Nanobody design against a Rhodococcus DUF6968 domain-containing protein

The target, a DUF6968 domain-containing protein from Rhodococcus: MDELPTFIADDIVMARTFDSPNGQVVLEVNTPRPFDAAAPEGDYCCTFRISGNMDAPYDGFGGGVDAVQALLLALAMAHEELRQTSPELTFLGETNLGLPVLNIKPDNAIEAVVSFPAP

The starting nanobody, numbered sequentially along the chain: DVQLVESGGGLVQAGGSLRLSCAASGFTGFVAVEYWGRQAPGKGREWVSGIFKLIGRIAYASSVKGRFTISRDNAKNTLYLQMNNLKPEDTALYYCVKFYVPITDDDEPGGNYEYWGQGTQVTVSS

The predicted pose of the binder on its target:
Amino acid sequence: MDELPTFIADDIVMARTFDSPNGQVVLEVNTPRPFDAAAPEGDYCCTFRISGNMDAPYDGFGGGVDAVQALLLALAMAHEELRQTSPELTFLGETNLGLPVLNIKPDNAIEAVVSFPAP
Amino acid sequence: DVQLVESGGGLVQAGGSLRLSCAASGFTGFVAVEYWGRQAPGKGREWVSGIFKLIGRIAYASSVKGRFTISRDNAKNTLYLQMNNLKPEDTALYYCVKFYVPITDDDEPGGNYEYWGQGTQVTVSS
Repeated sequence: MDELPTFIADDIVMARTFDSPNGQVVLEVNTPRPFDAAAPEGDYCCTFRISGNMDAPYDGFGGGVDAVQALLLALAMAHEELRQTSPELTFLGETNLGLPVLNIKPDNAIEAVVSFPAP
Repeated sequence: DVQLVESGGGLVQAGGSLRLSCAASGFTGFVAVEYWGRQAPGKGREWVSGIFKLIGRIAYASSVKGRFTISRDNAKNTLYLQMNNLKPEDTALYYCVKFYVPITDDDEPGGNYEYWGQGTQVTVSS
């Protein structure tokens, strides 16, 4: 049985700060890594933490067949968690947080959509 | 209309067992992740166990590994958590979460792809 991966405070590969009327929220992301360090050719996880202006930090993760898929799923899950617990958040003054949203196309392909404000 | 309904919680003595159920309806896409979380009084939410369908993996928090078993009945569209050898520190509100990818490209940007149940209370007495 696999153990759930845990957030690593010393390994923040990327981060984003979001604003709300009452303070800031920070998403921190760990380096994608194998679920099992002893099997580096296996599936990957990507852990993240959401913290700041909230009662307690939220730790989650995405999983994938490699680092890229694990990262994309982690960011998409982080987006959903940010929307659900702090719906008034903005990034660069916009409610669009610039994180991926996943869809299944009619041909069963999975797409990730990221939108940016127009200049 | 997407719904998740948990059941099976209750009061049980330490060393006892419970089986939680999460019945799902209204999903029209691919469920990429299904998990049980819990929240104890005065603590943050934590993951207990999850199924990661994109990679065919099942994982457990270290505090429950060997005591809890996650499983799924596809015909009933129901997720289960078998909890054995329960301890007072397992006392919490248990909830199921599904992260799904819709099968239509007509979904509005920023749609909700993560759905939560209301939760079912588990209380373990010493």

All structures and outcomes here were computed, and none was measured in an assay.

The first step combined F52Y, I58V and F99Y, and according to the prediction this variant bound worse than the starting design. The binder's Phe52 in CDR2 had rested against target Phe61, its Ile58 had grazed target Asp2, and its Phe99 in CDR3 had lain against target Leu73, Ala76, Met77, Glu80 and Leu102. Added hydroxyls may be unwelcome on such greasy surfaces, but the variant could not be placed reliably, and no single replacement can be blamed.

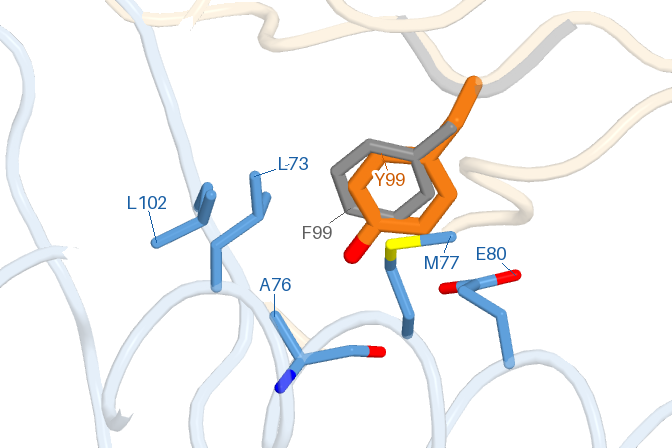
F99Y laid onto the earlier pose, with the old side chain gray, the new one orange, and target Leu73, Ala76, Met77, Glu80 and Leu102 blue. In every panel, a dashed line is a polar contact in that particular model; the description keeps to bonds found in a majority of the models.

Y113T, in CDR3, was computed to be strongly positive for binding and became the best design so far. The tyrosine had reached target Glu80, Val101 and Asn103, whereas the threonine hydrogen-bonded to Glu80 and Gln84 on the target's helix. The binder's Asn112 also gained backbone pairing with target Leu102, and its Asp106 a salt bridge to target Lys105. Removing the bulky ring probably let the loop settle against the target's strand.

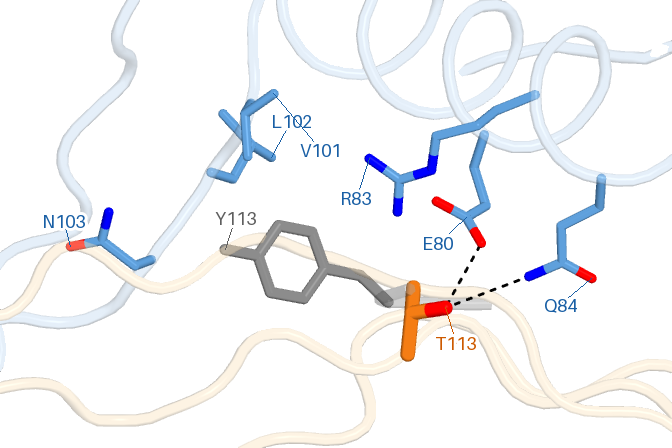
Y113T with target Glu80, Arg83, Gln84, Val101 and Asn103.

For I55L, in CDR2, the takeaway was that predicted binding deteriorated sharply from the best design so far. Leucine kept the isoleucine's contacts with target Phe35, Asp43, Gly63 and Gly64 and added Val65, but the neighboring binder Leu54 lost target Leu73. Glycines leave the backbone exposed, and fitting against them may demand a particular side-chain shape.

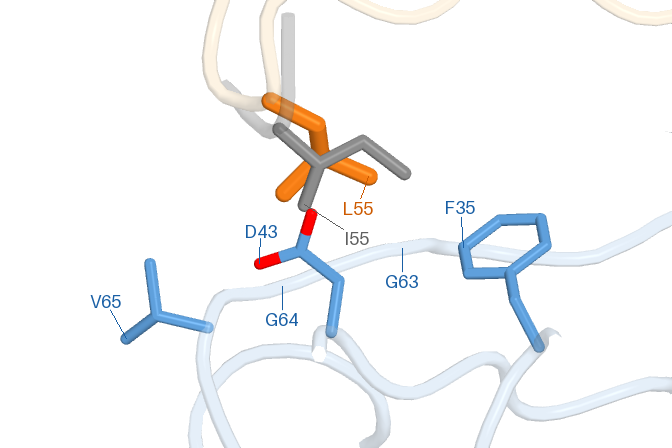
I55L with target Phe35, Asp43, Gly63, Gly64 and Val65.

Predicted affinity fell steeply after R57N, also in CDR2. The arginine had formed salt bridges with target Asp2 and Asp43 while leaning on Phe35, and asparagine kept only a hydrogen bond to Asp2. This acidic patch seems to need a long, positively charged side chain.

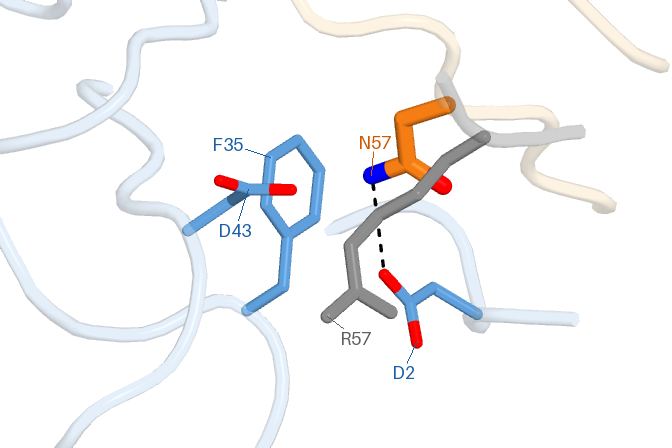
R57N with target Asp2, Phe35 and Asp43.

The model said that L54M, A59Y and E114R together greatly weakened the interface. In CDR2, Met54 touched target Gln69 instead of Leu73, and Tyr59 extended the alanine's contacts with target Asp2 and Leu4 to Glu3 and Phe35. In CDR3, Arg114 turned a like-charge approach to target Glu81 into a salt bridge. These apparent gains do not explain the result, although the binder's Phe52 shifted away from target Leu4, suggesting that CDR2 had been displaced.

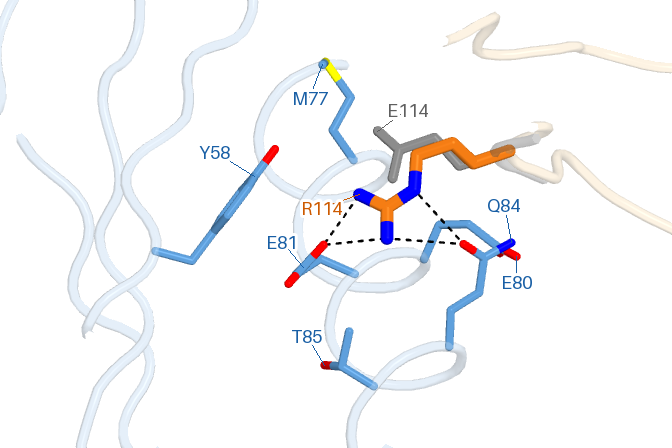
E114R with target Glu80, Glu81 and Gln84.

According to the prediction, the CDR3 variant P102R bound worse than the best design so far. Both residues paired with target Ile104 through the backbone, so the arginine side chain added nothing, while the binder's Thr113 lost its hydrogen bond to target Glu80. Proline may help by stiffening the loop.

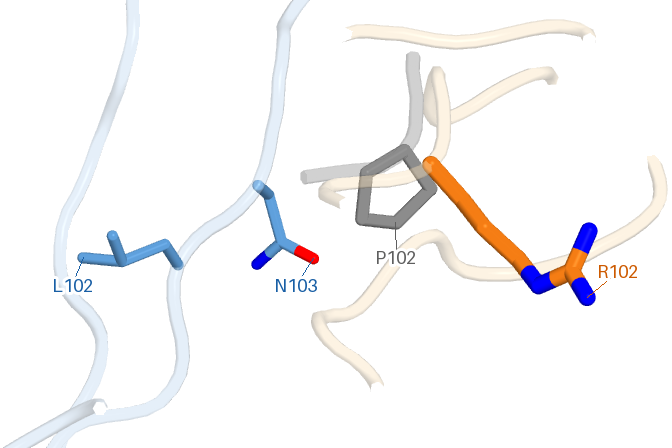
P102R with target Leu102 and Asn103.

Y35L, in CDR1, was computed to be strongly negative for binding. The tyrosine had hydrogen-bonded to target Tyr58, which a leucine side chain cannot do. That is a plausible cause, though the variant gave no dependable complex to inspect.

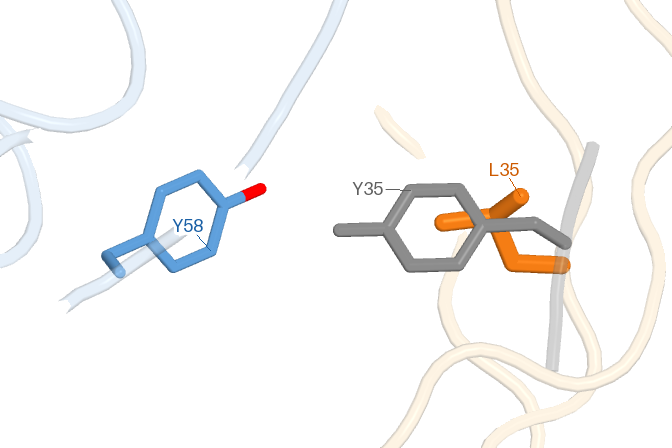
Y35L with target Tyr58.

With F52L, F99L and G111E, the takeaway was a large deterioration in predicted binding. The binder's Phe52 had covered target Leu4 and Phe61, its Phe99 target Leu73, Ala76 and Met77, and its Gly111 in CDR3 had only brushed target Val101 and Leu102. The variant's position was uncertain. Leucines may underfill the space left by the rings, but the new glutamate could also be responsible.

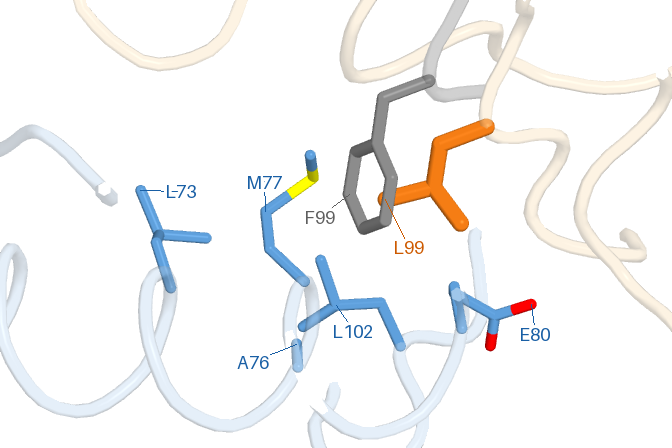
F99L with target Leu73, Ala76, Met77, Glu80 and Leu102.

Modelled affinity decreased following T104H in CDR3. Histidine kept the backbone pairing with target Ile104 but only lay against Asn103, to which the threonine had hydrogen-bonded, and the binder's Asp106 lost its salt bridge. A ring may sit less comfortably beside this strand than a compact, branched side chain.

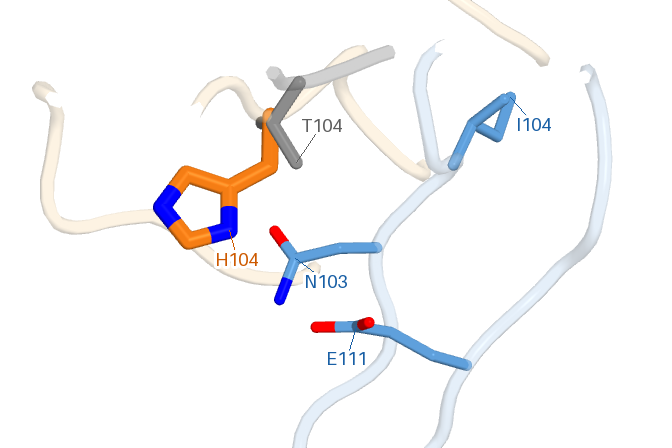
T104H with target Asn103, Ile104 and Glu111.

The model said that R57N, T104Y and T113A weakened the interface severely. The binder's Asn57 held no lasting contact, its Tyr104 lay against target Asn103 without the threonine's hydrogen bond, and its Ala113 gave up the bonds to target Glu80 and Gln84. R57N had been very costly alone, so the shares of the other two are unknown.

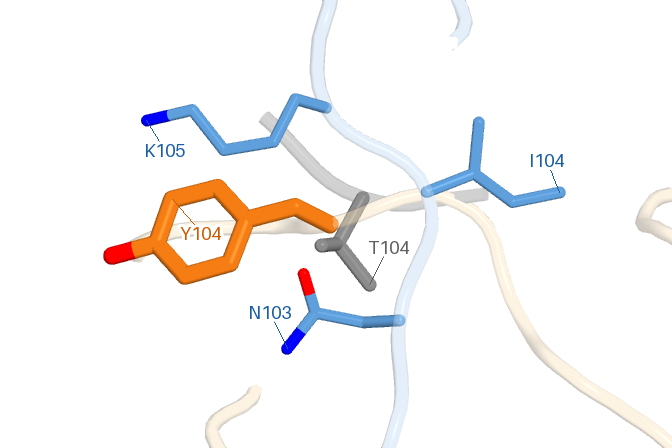
T104Y with target Asn103, Ile104 and Lys105.

According to the prediction, the variant with Y35D, R57S and P102V bound far worse than the best design so far. It could not be placed with confidence. It removed the tyrosine that bonded to target Tyr58, the arginine that bridged target Asp2 and Asp43, and the proline beside target Ile104. Other replacements at each position had already fared poorly, so all three may have contributed.

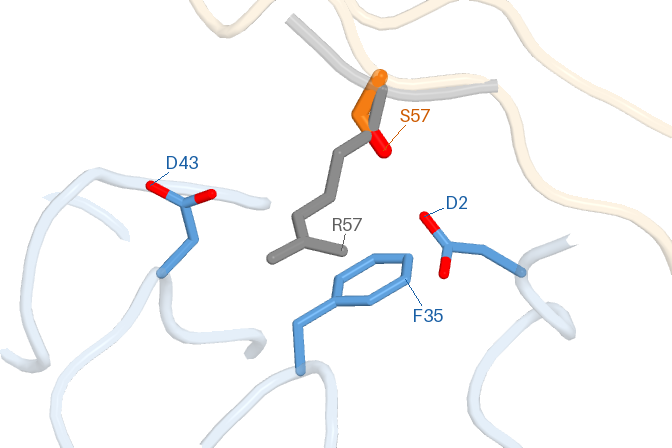
R57S laid onto the earlier pose, with target Asp2, Phe35 and Asp43.

For N112D, in CDR3, the computed outcome was strongly negative for binding. The asparagine had touched target Val101 and Leu102 and hydrogen-bonded to the Leu102 backbone. Aspartate left that strand and merely skimmed target Glu80, Arg83 and Gln84. Its side chain cannot donate a hydrogen bond, and its charge is probably unwelcome near Glu80.

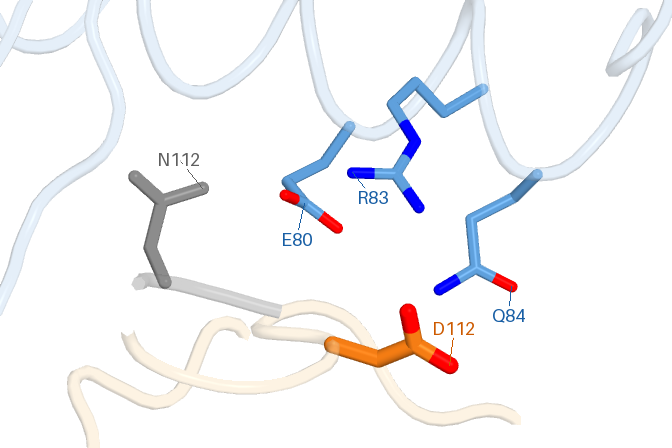
N112D, the old binder laid onto the new pose, with target Glu80, Arg83 and Gln84.

The takeaway for N112S was that predicted binding improved, and it was carried forward with Y113T as the best design so far. Serine preserved the asparagine's hydrogen bonds to the backbone of target Leu102, although the contact with target Val101 and the binder's Asp106 salt bridge were lost. The contacts do not explain the gain, but a smaller neutral donor may fit more easily between helix and strand.

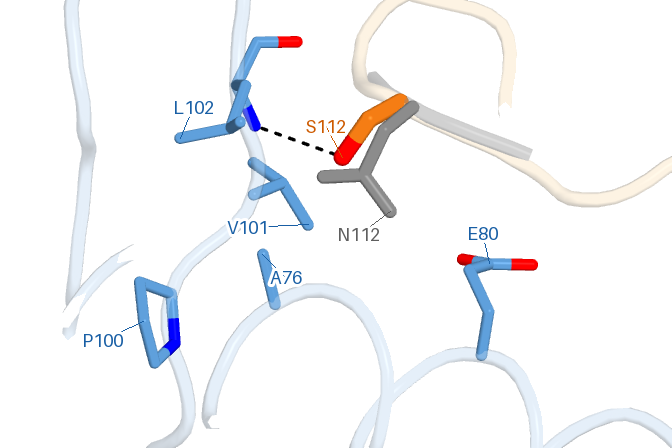
N112S with target Ala76, Glu80, Val101 and Leu102.

Expected affinity dropped heavily after V101A, I103A and S112P, all in CDR3. The binder's Val101 had spanned target Leu102, Asn103 and Ile104, whereas alanine reached only Ile104, and its Ala103 largely let go of that same residue. Pro112, lacking both a backbone NH and a hydroxyl, lost the bonds to target Leu102. The loop's grip on the strand seems to have loosened in several places at once.

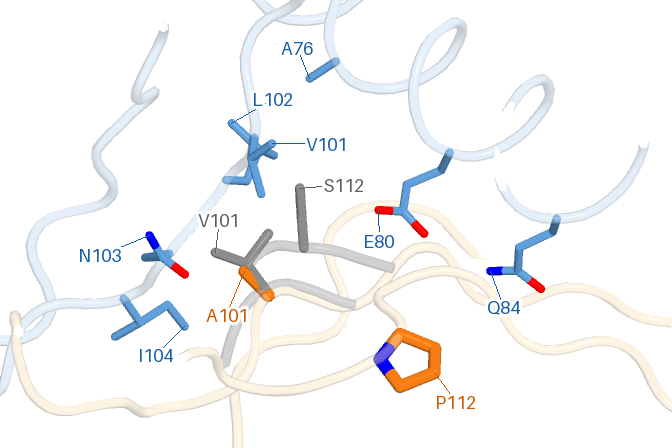
V101A and S112P with target Glu80, Gln84, Leu102, Asn103 and Ile104.

The model said that F99E greatly weakened the interface, and it offered no trustworthy arrangement of the complex. The phenylalanine had lain against target Leu73, Ala76, Met77 and Glu80. Glutamate would put a charge on a mostly hydrophobic helix face, next to another acid, which probably accounts for the loss.

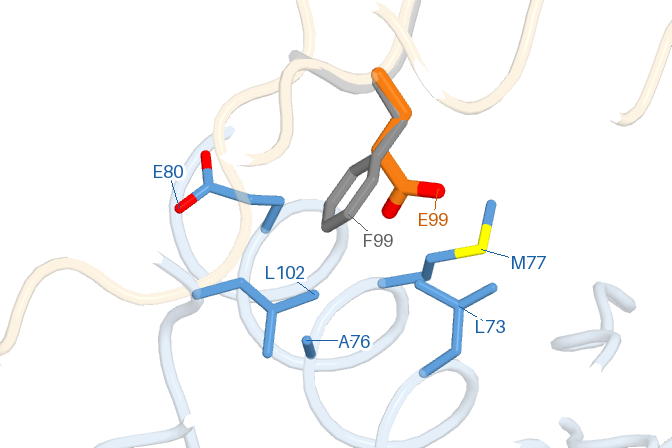
F99E laid onto the earlier pose, with target Leu73, Ala76, Met77, Glu80 and Leu102.

According to the prediction, V101S bound far worse than the best design so far, again without a reliable placement. Serine is too small and polar to reproduce the valine's nonpolar contact along target Leu102, Asn103 and Ile104, which suggests that this contact anchors CDR3.

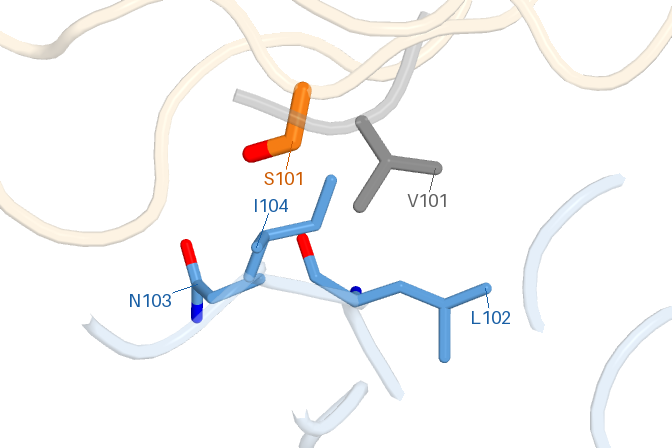
V101S laid onto the earlier pose, with target Leu102, Asn103 and Ile104.

I55V was computed to be negative for binding. Valine retained target Phe35, Asp43 and Gly64 but no longer reached Gly63. Since leucine had cost even more, the site appears to prefer both the length of isoleucine and its branch close to the backbone.

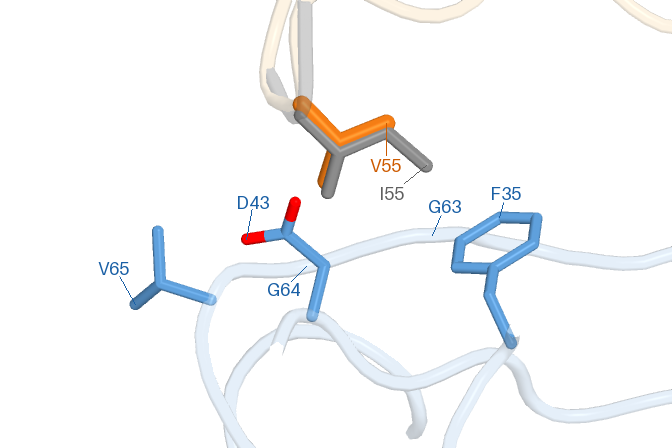
I55V with target Phe35, Asp43, Gly63, Gly64 and Val65.

For I103S, T104V and E114L, all in CDR3, the takeaway was improved predicted binding, and all three were kept. The binder's Ser103 gave up most of the isoleucine's contact with target Ile104. Its Val104 kept the backbone pairing and spread along the target from Asn103 to Pro106. Its Leu114 lay against target Glu80 and Glu81 without the glutamate's like charge. Broader contact and relief of repulsion are both plausible reasons, but no replacement here was tested alone.

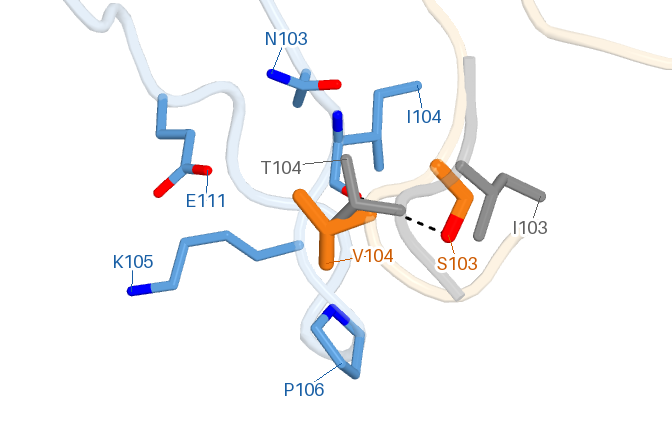
T104V and I103S with target Asn103, Ile104, Lys105 and Pro106.

The best design overall carried I103S, T104V, N112S, Y113T and E114L. Its interface was modelled with confidence, and it was predicted to bind far better than the start.

Its sequence: DVQLVESGGGLVQAGGSLRLSCAASGFTGFVAVEYWGRQAPGKGREWVSGIFKLIGRIAYASSVKGRFTISRDNAKNTLYLQMNNLKPEDTALYYCVKFYVPSVDDDEPGGSTLYWGQGTQVTVSS

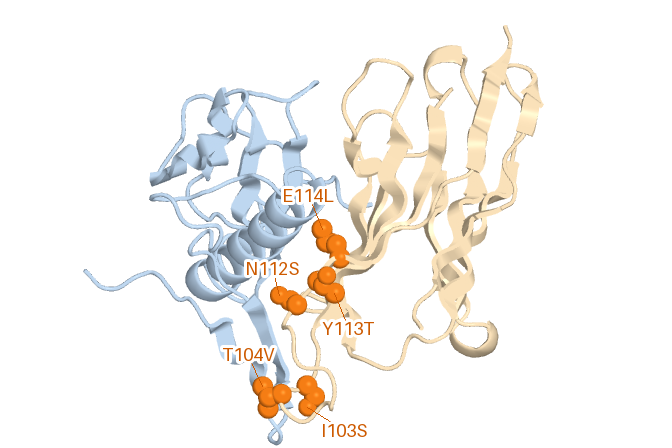
The whole final complex, with the target pale blue, the binder pale orange and the side chains that differ from the start as orange spheres.

The predictions favor a binder that covers the target's hydrophobic surface while pairing with the backbone of its strand at Leu102 and Ile104. In CDR3, that meant Phe99 against the target helix at Leu73, Ala76 and Met77, then Val101, Pro102 and a compact branched residue at 104 along the strand. Small, neutral hydrogen-bonding residues suited binder positions 112 and 113, with serine facing target Leu102 and threonine facing target Glu80 and Gln84. An uncharged residue at binder position 114, beside target Glu81, may help, though that evidence came from a combination.

Elsewhere, the predictions favor keeping the binder's Tyr35 for target Tyr58, its Ile55 for target Gly63 and Gly64, and its Arg57 for target Asp2 and Asp43. The binder's Phe52 and framework Trp47 stayed against target Phe61 in the final design, but neither was tested singly. The predictions argue against acids at binder positions 99 and 112, a small polar residue at 101, rings at 104 and 113, and even conservative changes at 55.